Researcher: The target is an HPr domain-containing protein from Collinsella, possibly just one domain: MITISHVILSPQGLHARPIAQLCRCALDHASAIAVATRGNEADARDMVALMGLDARAGDELIITVEGPDEEPCAAAVRELCATAL

The starting binder is a nanobody, numbered sequentially along its chain: EVQLVESGGGTVQPGGSLRLSCEVSGTGFDIDLMGWDRQAPGKQRELVATIDTGGYPYYADSVKGRFAISRDKDKNTVYLEMNNLKPEDTAVYYCDVHYEDPRTGEDGQSWGQGTQVTVSS

Here is the predicted structure of the unmutated complex.
Amino acid sequence: MITISHVILSPQGLHARPIAQLCRCALDHASAIAVATRGNEADARDMVALMGLDARAGDELIITVEGPDEEPCAAAVRELCATAL
Amino acid sequence: EVQLVESGGGTVQPGGSLRLSCEVSGTGFDIDLMGWDRQAPGKQRELVATIDTGGYPYYADSVKGRFAISRDKDKNTVYLEMNNLKPEDTAVYYCDVHYEDPRTGEDGQSWGQGTQVTVSS
């Protein structure tokens, strides 16, 4: 299990395009990705649930990655956070 | 300027089916997400279904197993097949697209005018 903590820098927050990228990442890997903020959690394969988190600039995302390919999966998630969030 | 033309709405009995279409034009760039939102009177607008550039569909829990979304990249058109319709599906359905604006590099979003779907018992 790999845990990533990221504070959202994008002024648009966790909006549709970064969510779509995160969903694609989750679908392309065998590992499970969970995104949590403010006491709520969503599976990264569920775009509607991710949108429902309503995460905004300044919110901390706790992202957990667990599975057989968790290292490359987590590396992709970190890159997405750094470039889009 | 992105333009969206929606069609296929109407009135049906519970258990009925409808097919919505949305043709997207006026773009020189790819659309990242194409899909449908809906808004019932007095309710908040909610995502119904969307489909990504790879053709992978995403659905709200309330419509899974009943609705099917698809896209035709050659025509830049998205479709929503709605089956086993229920009164709670009554709403104005909006075509909703997301893209990266090539002029600014920022996320863009456009909606259609909406098409009424009414499921009456």
């Amino acid at each position: 299990m790999i845990t990533i903590s990221h504070v959202i820098l994008s002024p648009q927050g966790l909006h549709a395009r970064p969510i779509a990228q995160l969903c694609r990442c989750a679908l392309d890997h065998a590992s499970a990705i969970a995104v949590a903020t403010r006491g709520n959690e969503a599976d990264a394969r569920d775009m509607v649930a991710l949108m429902g988190l309503d995460a905004r600039a300044g919110d901390e995302l706790i992202i957990t990655v667990e599975g057989p390919d968790e290292e490359p999966c987590a590396a992709a998630v970190r890159e997405l956070c750094a470039t889009a969030l | 300027e992105v333009q969206l033309v929606e069609s296929g709405g109407g009135t049906v009995q519970p258990g009925g089916s409808l097919r919505l279409s949305c043709e997207v034009s006026g773009t020189g760039f790819d659309i990242d997400l194409m899909g449908w939102d809906r808004q019932a009177p007095g309710k908040q607008r909610e995502l119904v279904a969307t489909i990504d550039t790879g053709g992978y569909p995403y659905y709200a829990d309330s419509v899974k197993g009943r609705f099917a979304i698809s896209r035709d990249k050659d025509k830049n058109t998205v479709y929503l097949e709605m089956n086993n319709l229920k009164p709670e599906d009554t709403a104005v359905y909006y075509c909703d697209v997301h893209y990266e604006d090539p002029r600014t590099g920022e996320d863009g979003q456009s909606w259609g005018q909406g098409t009424q779907v009414t499921v009456s018992s």

How does it sit?

Modeller: All structures and effects here come from computer prediction, not measurement. The binder covers a largely helical patch. Its Asp32, Glu100 and Asp107 form salt bridges with target Arg17, and its Asp52 with Arg24. Binder Leu33, Leu47, Thr50, Tyr56, Tyr58 and His98 cover a nonpolar stretch including target Ala16, Leu27, Met47 and Val48.

Researcher: In a word or two, what does T50P/H98W do to binding?

Modeller: Large predicted improvement. In CDR2, Pro50 keeps threonine's contact with target Met47 and adds Val48. In CDR3, Trp98 meets target Ala16 as histidine did. Binder Asp107 gains a backbone hydrogen bond with target Gln12, while binder Leu33 leaves Ala16 and Ala20. More nonpolar side chains plausibly suit this surface, though neither swap is isolated. This becomes the working design.

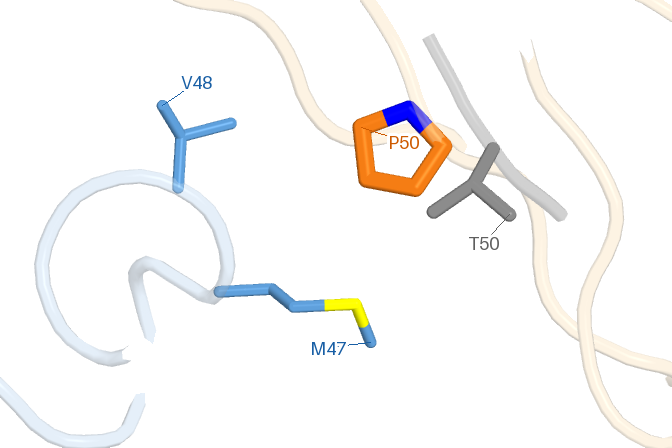
T50P beside target Met47 and Val48, with the old side chain gray, the new one orange and target residues blue. Dashes in these pictures mark polar contacts in a single prediction; some don't hold up in repeat predictions, and the text doesn't count them.

Researcher: Is P50E/Y56L deleterious?

Modeller: Yes, severely, as predicted; no reliable binding arrangement emerges. Glutamate puts a charge where proline meets target Met47 and Val48, probably a costly burial. Leucine also removes the CDR2 ring lying against target Leu27.

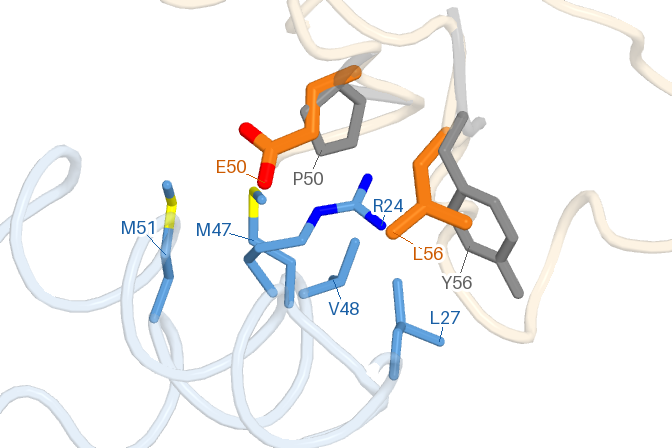
P50E/Y56L overlaid on the earlier pose, near target Leu27, Met47 and Val48.

Researcher: Would you keep Y58F/Y99I or drop it?

Modeller: Drop it; predicted binding suffers. In CDR2, Phe58 retains target Cys23 and Met47 and adds Leu27. But CDR3's Ile99 loses tyrosine's glancing contact with target Arg17, and binder Asp107 loses its bridge to that arginine, which may outweigh the added packing.

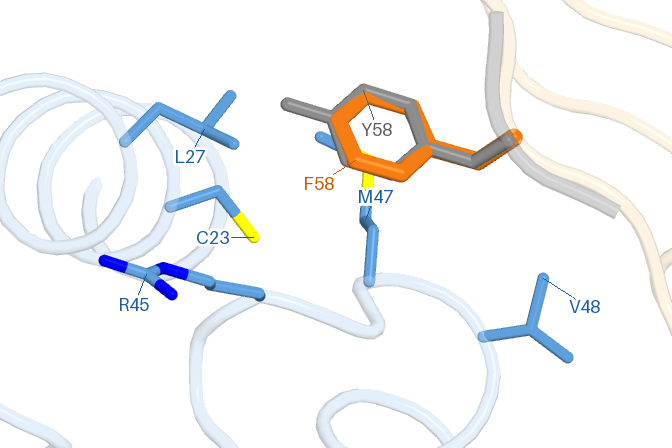
Y58F with target Cys23, Leu27 and Met47.

Researcher: Does D32L/Y58G improve or worsen binding?

Modeller: Neither; it looks neutral in the prediction, so the working design stays. In CDR1, Leu32 touches target Arg17 without aspartate's salt bridge. Gly58 gives up the ring's packing against Cys23 and Met47. Binder Tyr56 may compensate, reaching target Cys23 and hydrogen bonding to the Arg45 backbone.

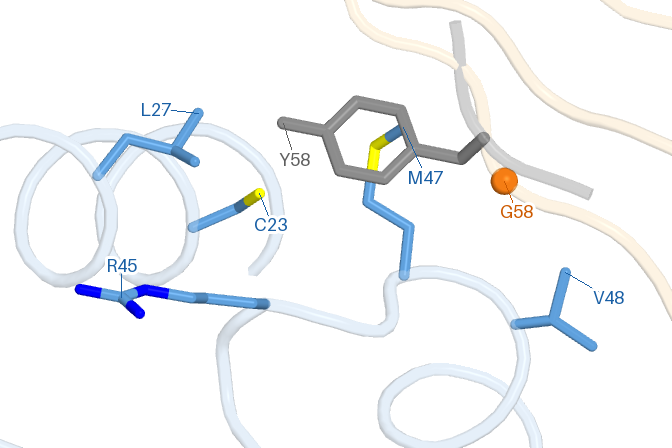
Y58G with target Cys23, Met47 and Val48.

Researcher: Briefly, what is the consequence of P50Y/Y58R?

Modeller: Steep predicted decline, with no dependable placement. Tyrosine may be too bulky for proline's spot against target Met47 and Val48, while arginine brings charge to the ring's position by Cys23 and Met47.

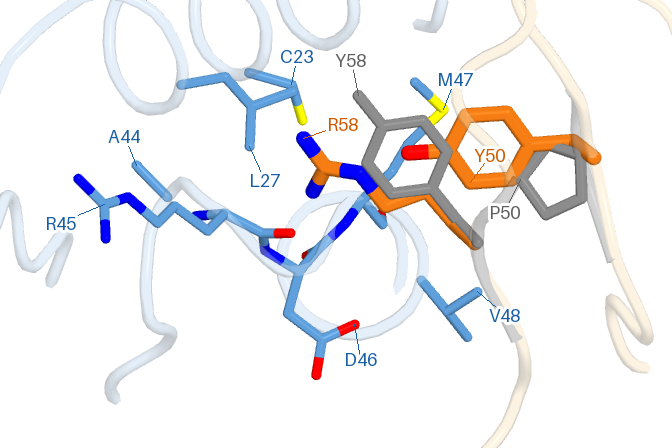
P50Y/Y58R superimposed on the earlier pose, near target Cys23, Met47 and Val48.

Researcher: Does D32Y/L33V harm binding?

Modeller: No, it is predicted to help, and becomes the working design. Tyr32 trades the salt bridge for packing against both target Ala16 and Arg17, while the smaller Val33 keeps Met47. Binder Asp107 loses its backbone bond with Gln12. With other binder acids already pairing with Arg17, a ring may be more useful here, though valine could contribute too.

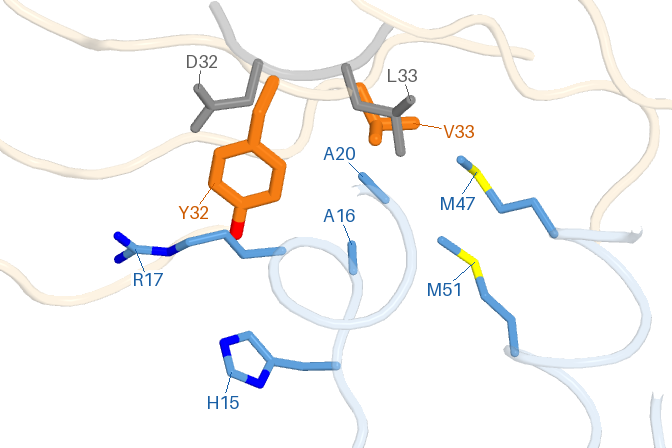
D32Y/L33V with target Ala16, Arg17 and Met47.

Researcher: Keep or drop D52L/Y58F?

Modeller: Either way; predicted binding hardly shifts, so the working design stands. In CDR2, Leu52 exchanges the bridge to target Arg24 for contact with Ala20 and Met47, perhaps an even trade. Phe58 keeps tyrosine's current partners, Cys23, Arg45 and Met47, and adds Asp46.

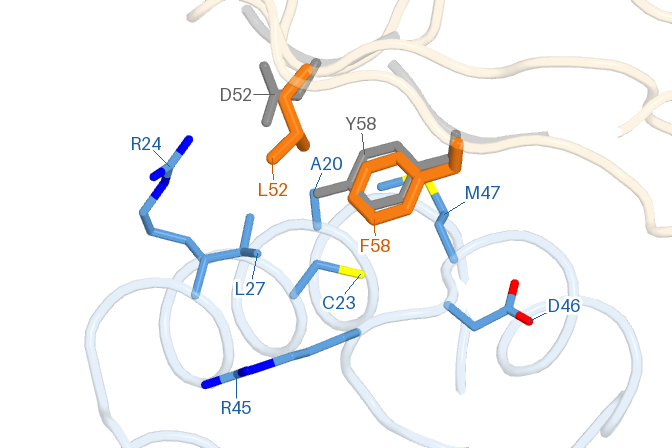
D52L/Y58F with target Ala20, Cys23, Arg24 and Met47.

Researcher: Is binding better or worse with D52W/Y58V?

Modeller: Far worse in the prediction, which cannot settle on a pose. Tryptophan removes the bridge to target Arg24 and may crowd a spot that accepts leucine. Valine removes the ring against Cys23, Arg45 and Met47.

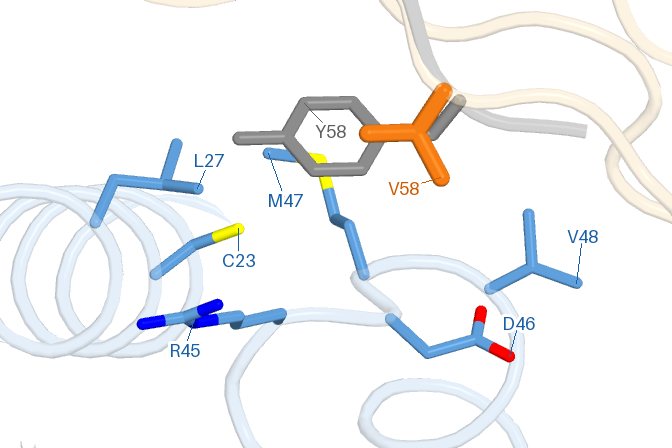
Y58V with target Cys23, Arg45 and Met47.

Researcher: How would you sum up Y56L/D107E?

Modeller: Large predicted decline. Leu56 only grazes target Leu27, which tyrosine covers. Glu107 keeps the hydrogen bond to His15 and still touches Arg17, but loses the salt bridge. Binder Tyr32 also leaves Ala16 and hydrogen bonds to Arg17. Charge alone seems insufficient at 107; side-chain length may matter too.

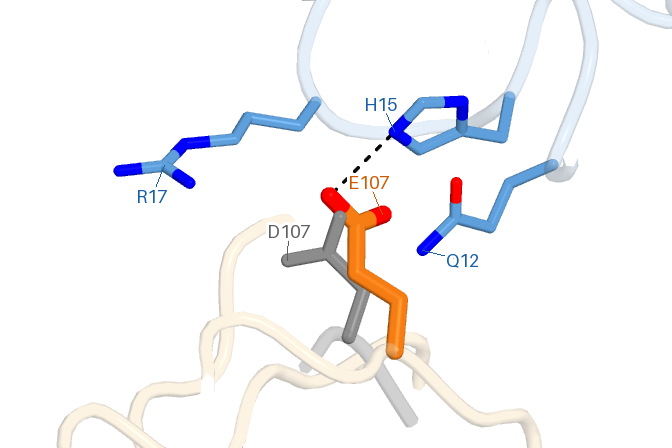
D107E with target His15 and Arg17.

Researcher: Is Y58F/W98H detrimental?

Modeller: Yes, predicted binding weakens. Phe58 exchanges target Arg45 for Asp46, and His98 meets Ala16 just as tryptophan does. Those contacts explain little. Since Y58F also appears in a neutral variant, losing tryptophan's broad surface is a plausible but unproven cause.

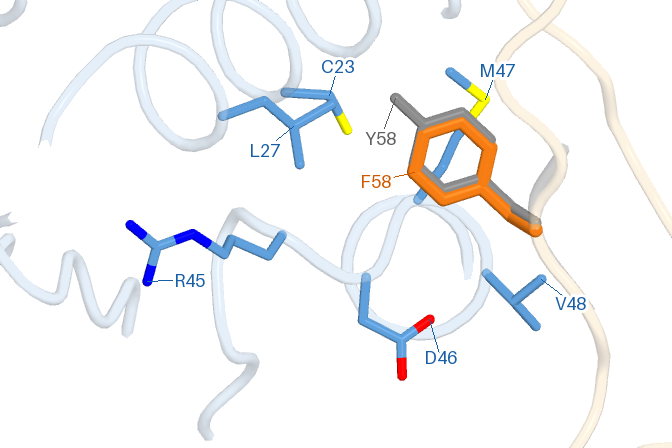
Y58F with target Cys23, Arg45, Asp46 and Met47.

Researcher: Would you retain D52Y/Y58E?

Modeller: Drop it; predicted binding falls sharply and the pose is uncertain. A bulky ring again replaces the acid paired with target Arg24. Glu58 would put negative charge near Met47 and Asp46, likely a poor fit.

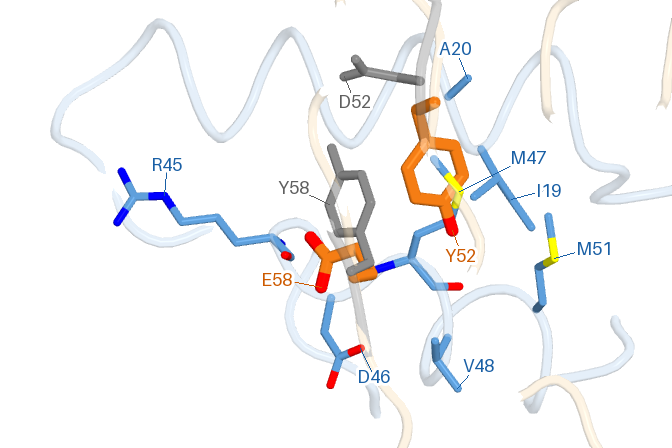
D52Y/Y58E laid over the earlier pose, near target Arg45, Asp46 and Met47.

Researcher: Does P50Q/Y59N help or hurt?

Modeller: It hurts greatly in the prediction, leaving no trustworthy arrangement. Glutamine is longer and more polar than proline, probably unsuitable against target Met47 and Val48. CDR2's Tyr59 only brushes Asp46 and Val48, but replacing it might disturb the binder itself.

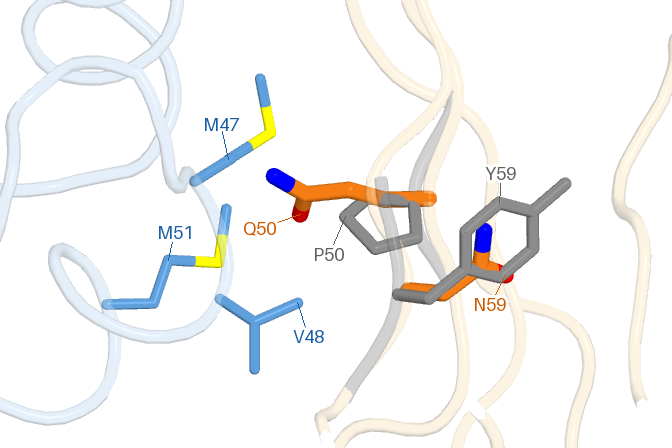
P50Q/Y59N placed on the earlier pose, near target Met47 and Val48.

Researcher: Your short verdict on Y58I/Y59K?

Modeller: Sharp predicted decline, without a credible pose. Isoleucine replaces the flat ring against target Cys23, Arg45 and Met47, and lysine adds charge next door. Branching may fit poorly at 58, though both adjacent tyrosines go together.

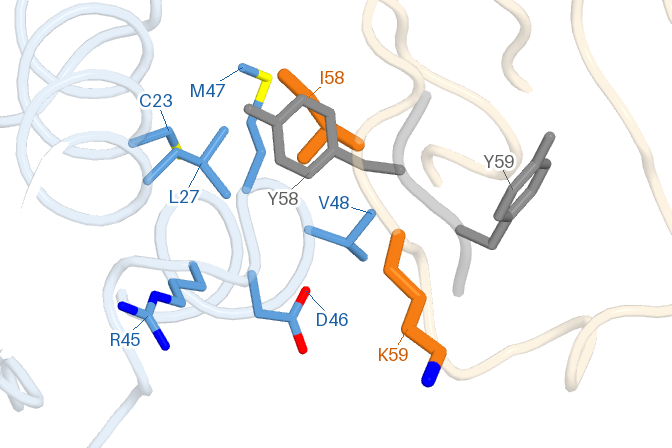
Y58I/Y59K overlaid on the earlier pose, near target Cys23, Arg45, Asp46 and Met47.

Researcher: Is Y59Q/D107T deleterious?

Modeller: Yes, according to the prediction. Gln59 skims target Asp46 and Val48 much as tyrosine does. Thr107 hydrogen bonds to Gln12 instead of His15 and loses Arg17, while binder Tyr32 leaves Ala16. The missing salt bridge is a likely cost.

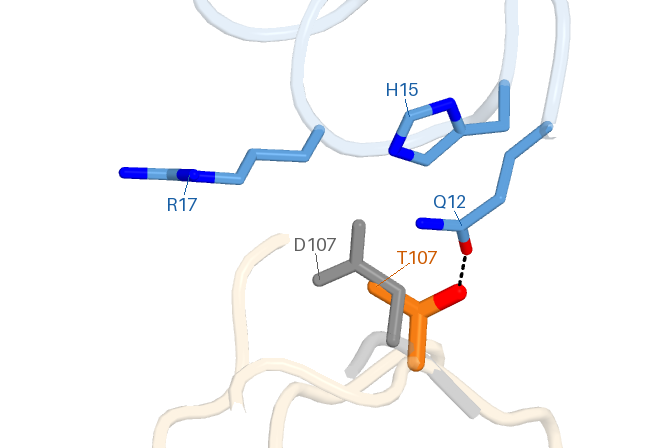
D107T with target Gln12, His15 and Arg17.

Researcher: Keep P50F/E100K, or discard it?

Modeller: Discard it; predicted binding suffers badly. Despite its size, Phe50 makes only faint contact with target Met47 and Val48, so being nonpolar seems insufficient. In CDR3, Lys100 replaces a salt bridge with a positive charge beside target Arg17, presumably repelling it.

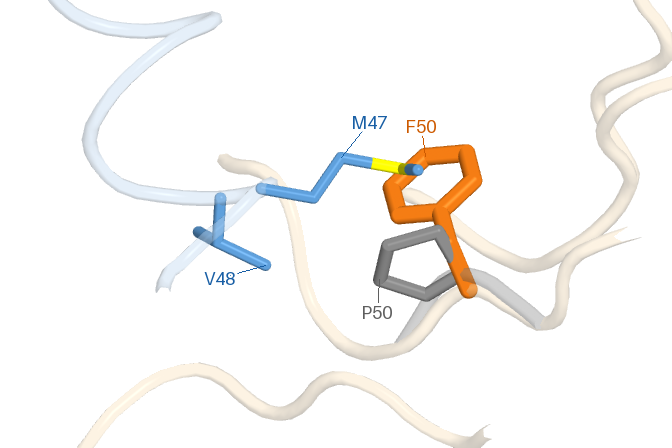
P50F with target Met47 and Val48.

Researcher: Does Y58F/D107T strengthen or weaken binding?

Modeller: Weakens it, as modelled. Phe58 keeps tyrosine's partners and adds target Asp46. Thr107 touches Gln12 and His15 but again loses Arg17, and binder Tyr32 again leaves Ala16. That repetition points toward the threonine.

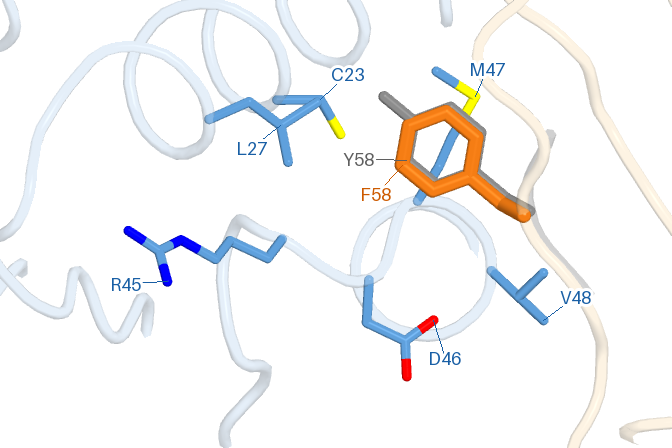
Y58F with target Cys23, Arg45, Asp46 and Met47.

Researcher: A verdict on Y56L/Y58F?

Modeller: Decline, in the prediction. Leu56 still reaches target Leu27, while Phe58 keeps Cys23 and Met47 but loses Arg45. Both side chains are smaller and lack hydroxyls, so they may cover this patch less well.

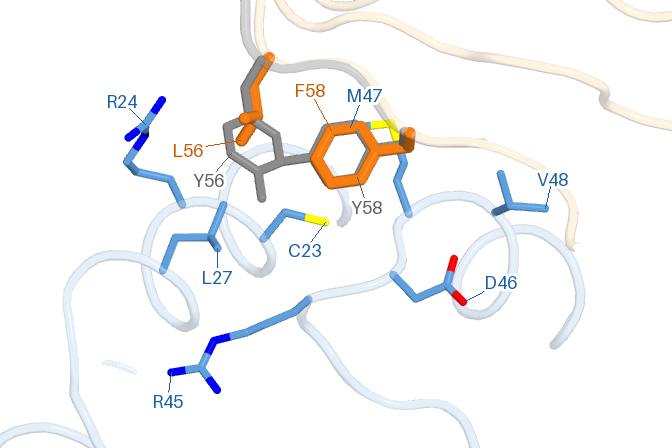
Y56L/Y58F with target Cys23, Leu27, Arg45 and Met47.

Researcher: Is P50V/D107T bad for binding?

Modeller: Yes, predicted binding drops. Val50 holds target Met47 but lets go of Val48. Thr107 hydrogen bonds to Gln12 and loses His15 and Arg17. The pose survives, suggesting a compact nonpolar residue at 50 is less disruptive than a large or polar one.

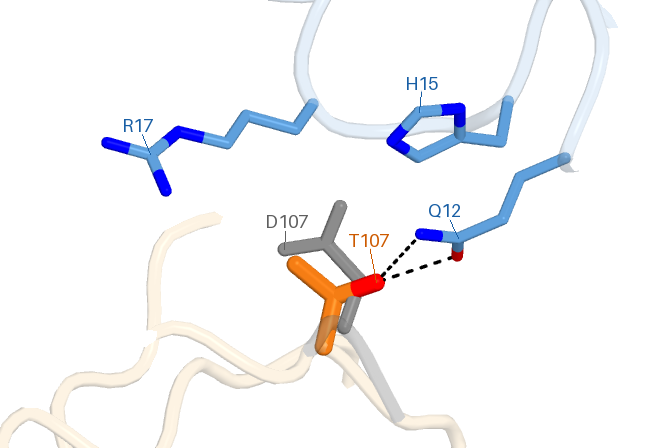
D107T with target Gln12, His15 and Arg17.

Researcher: Would you keep G54D/Q109H or drop it?

Modeller: Keep it; predicted binding improves. In CDR2, Gly54 has no steady target contact, whereas Asp54 rests against target Arg24 and forms a salt bridge. Binder Tyr58 also gains Asp46. CDR3 position 109 has no stable contact before or after, so the aspartate is the likelier contributor, though it is not tested alone.

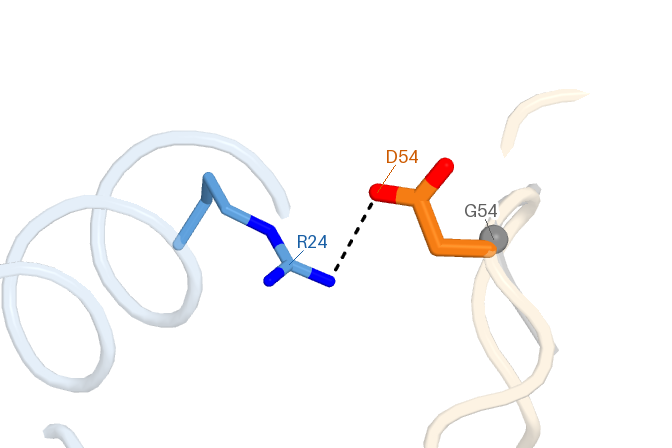
G54D with target Arg24.

Researcher: Which design is best overall?

Modeller: This one, combining D32Y/L33V/T50P/G54D/H98W/Q109H: EVQLVESGGGTVQPGGSLRLSCEVSGTGFDIYVMGWDRQAPGKQRELVAPIDTDGYPYYADSVKGRFAISRDKDKNTVYLEMNNLKPEDTAVYYCDVWYEDPRTGEDGHSWGQGTQVTVSS

Its modelled interface is confident, and its predicted binding is far better than the starting design's.

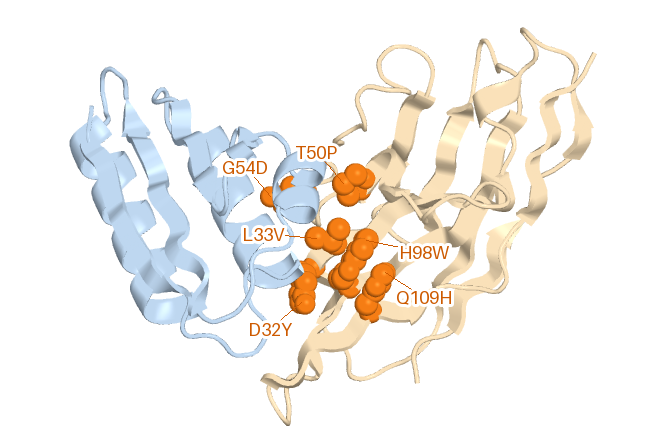
The final complex, with the target pale blue, the binder pale orange and side chains differing from the start as orange spheres.

Researcher: What does this target want from a binder?

Modeller: The predictions favor a close-fitting nonpolar center with acids facing the target's Arg17 and Arg24. Binder Glu100 and Asp107 serve Arg17, with Asp107 also hydrogen bonding to Gln12 and His15. Asp52 and Asp54 serve Arg24, although a variant with leucine at 52 holds level.

In the center, they favor compact Pro50 against target Met47 and Val48, supported by binder Val33 and framework Leu47. Around it, aromatic Tyr32 and Trp98 cover target Ala16, Tyr56 covers Leu27, and Tyr58 spans Cys23 and Arg45 through Met47. The ring at 58 is not indispensable, since variants with phenylalanine or glycine there can break even.

They disfavor large or polar residues at 50, bulky rings at 52, charged or branched residues at 58, leucine at 56, positive charge at 100, and replacing Tyr59 or Asp107. Because every swap comes paired with another, each preference remains an inference.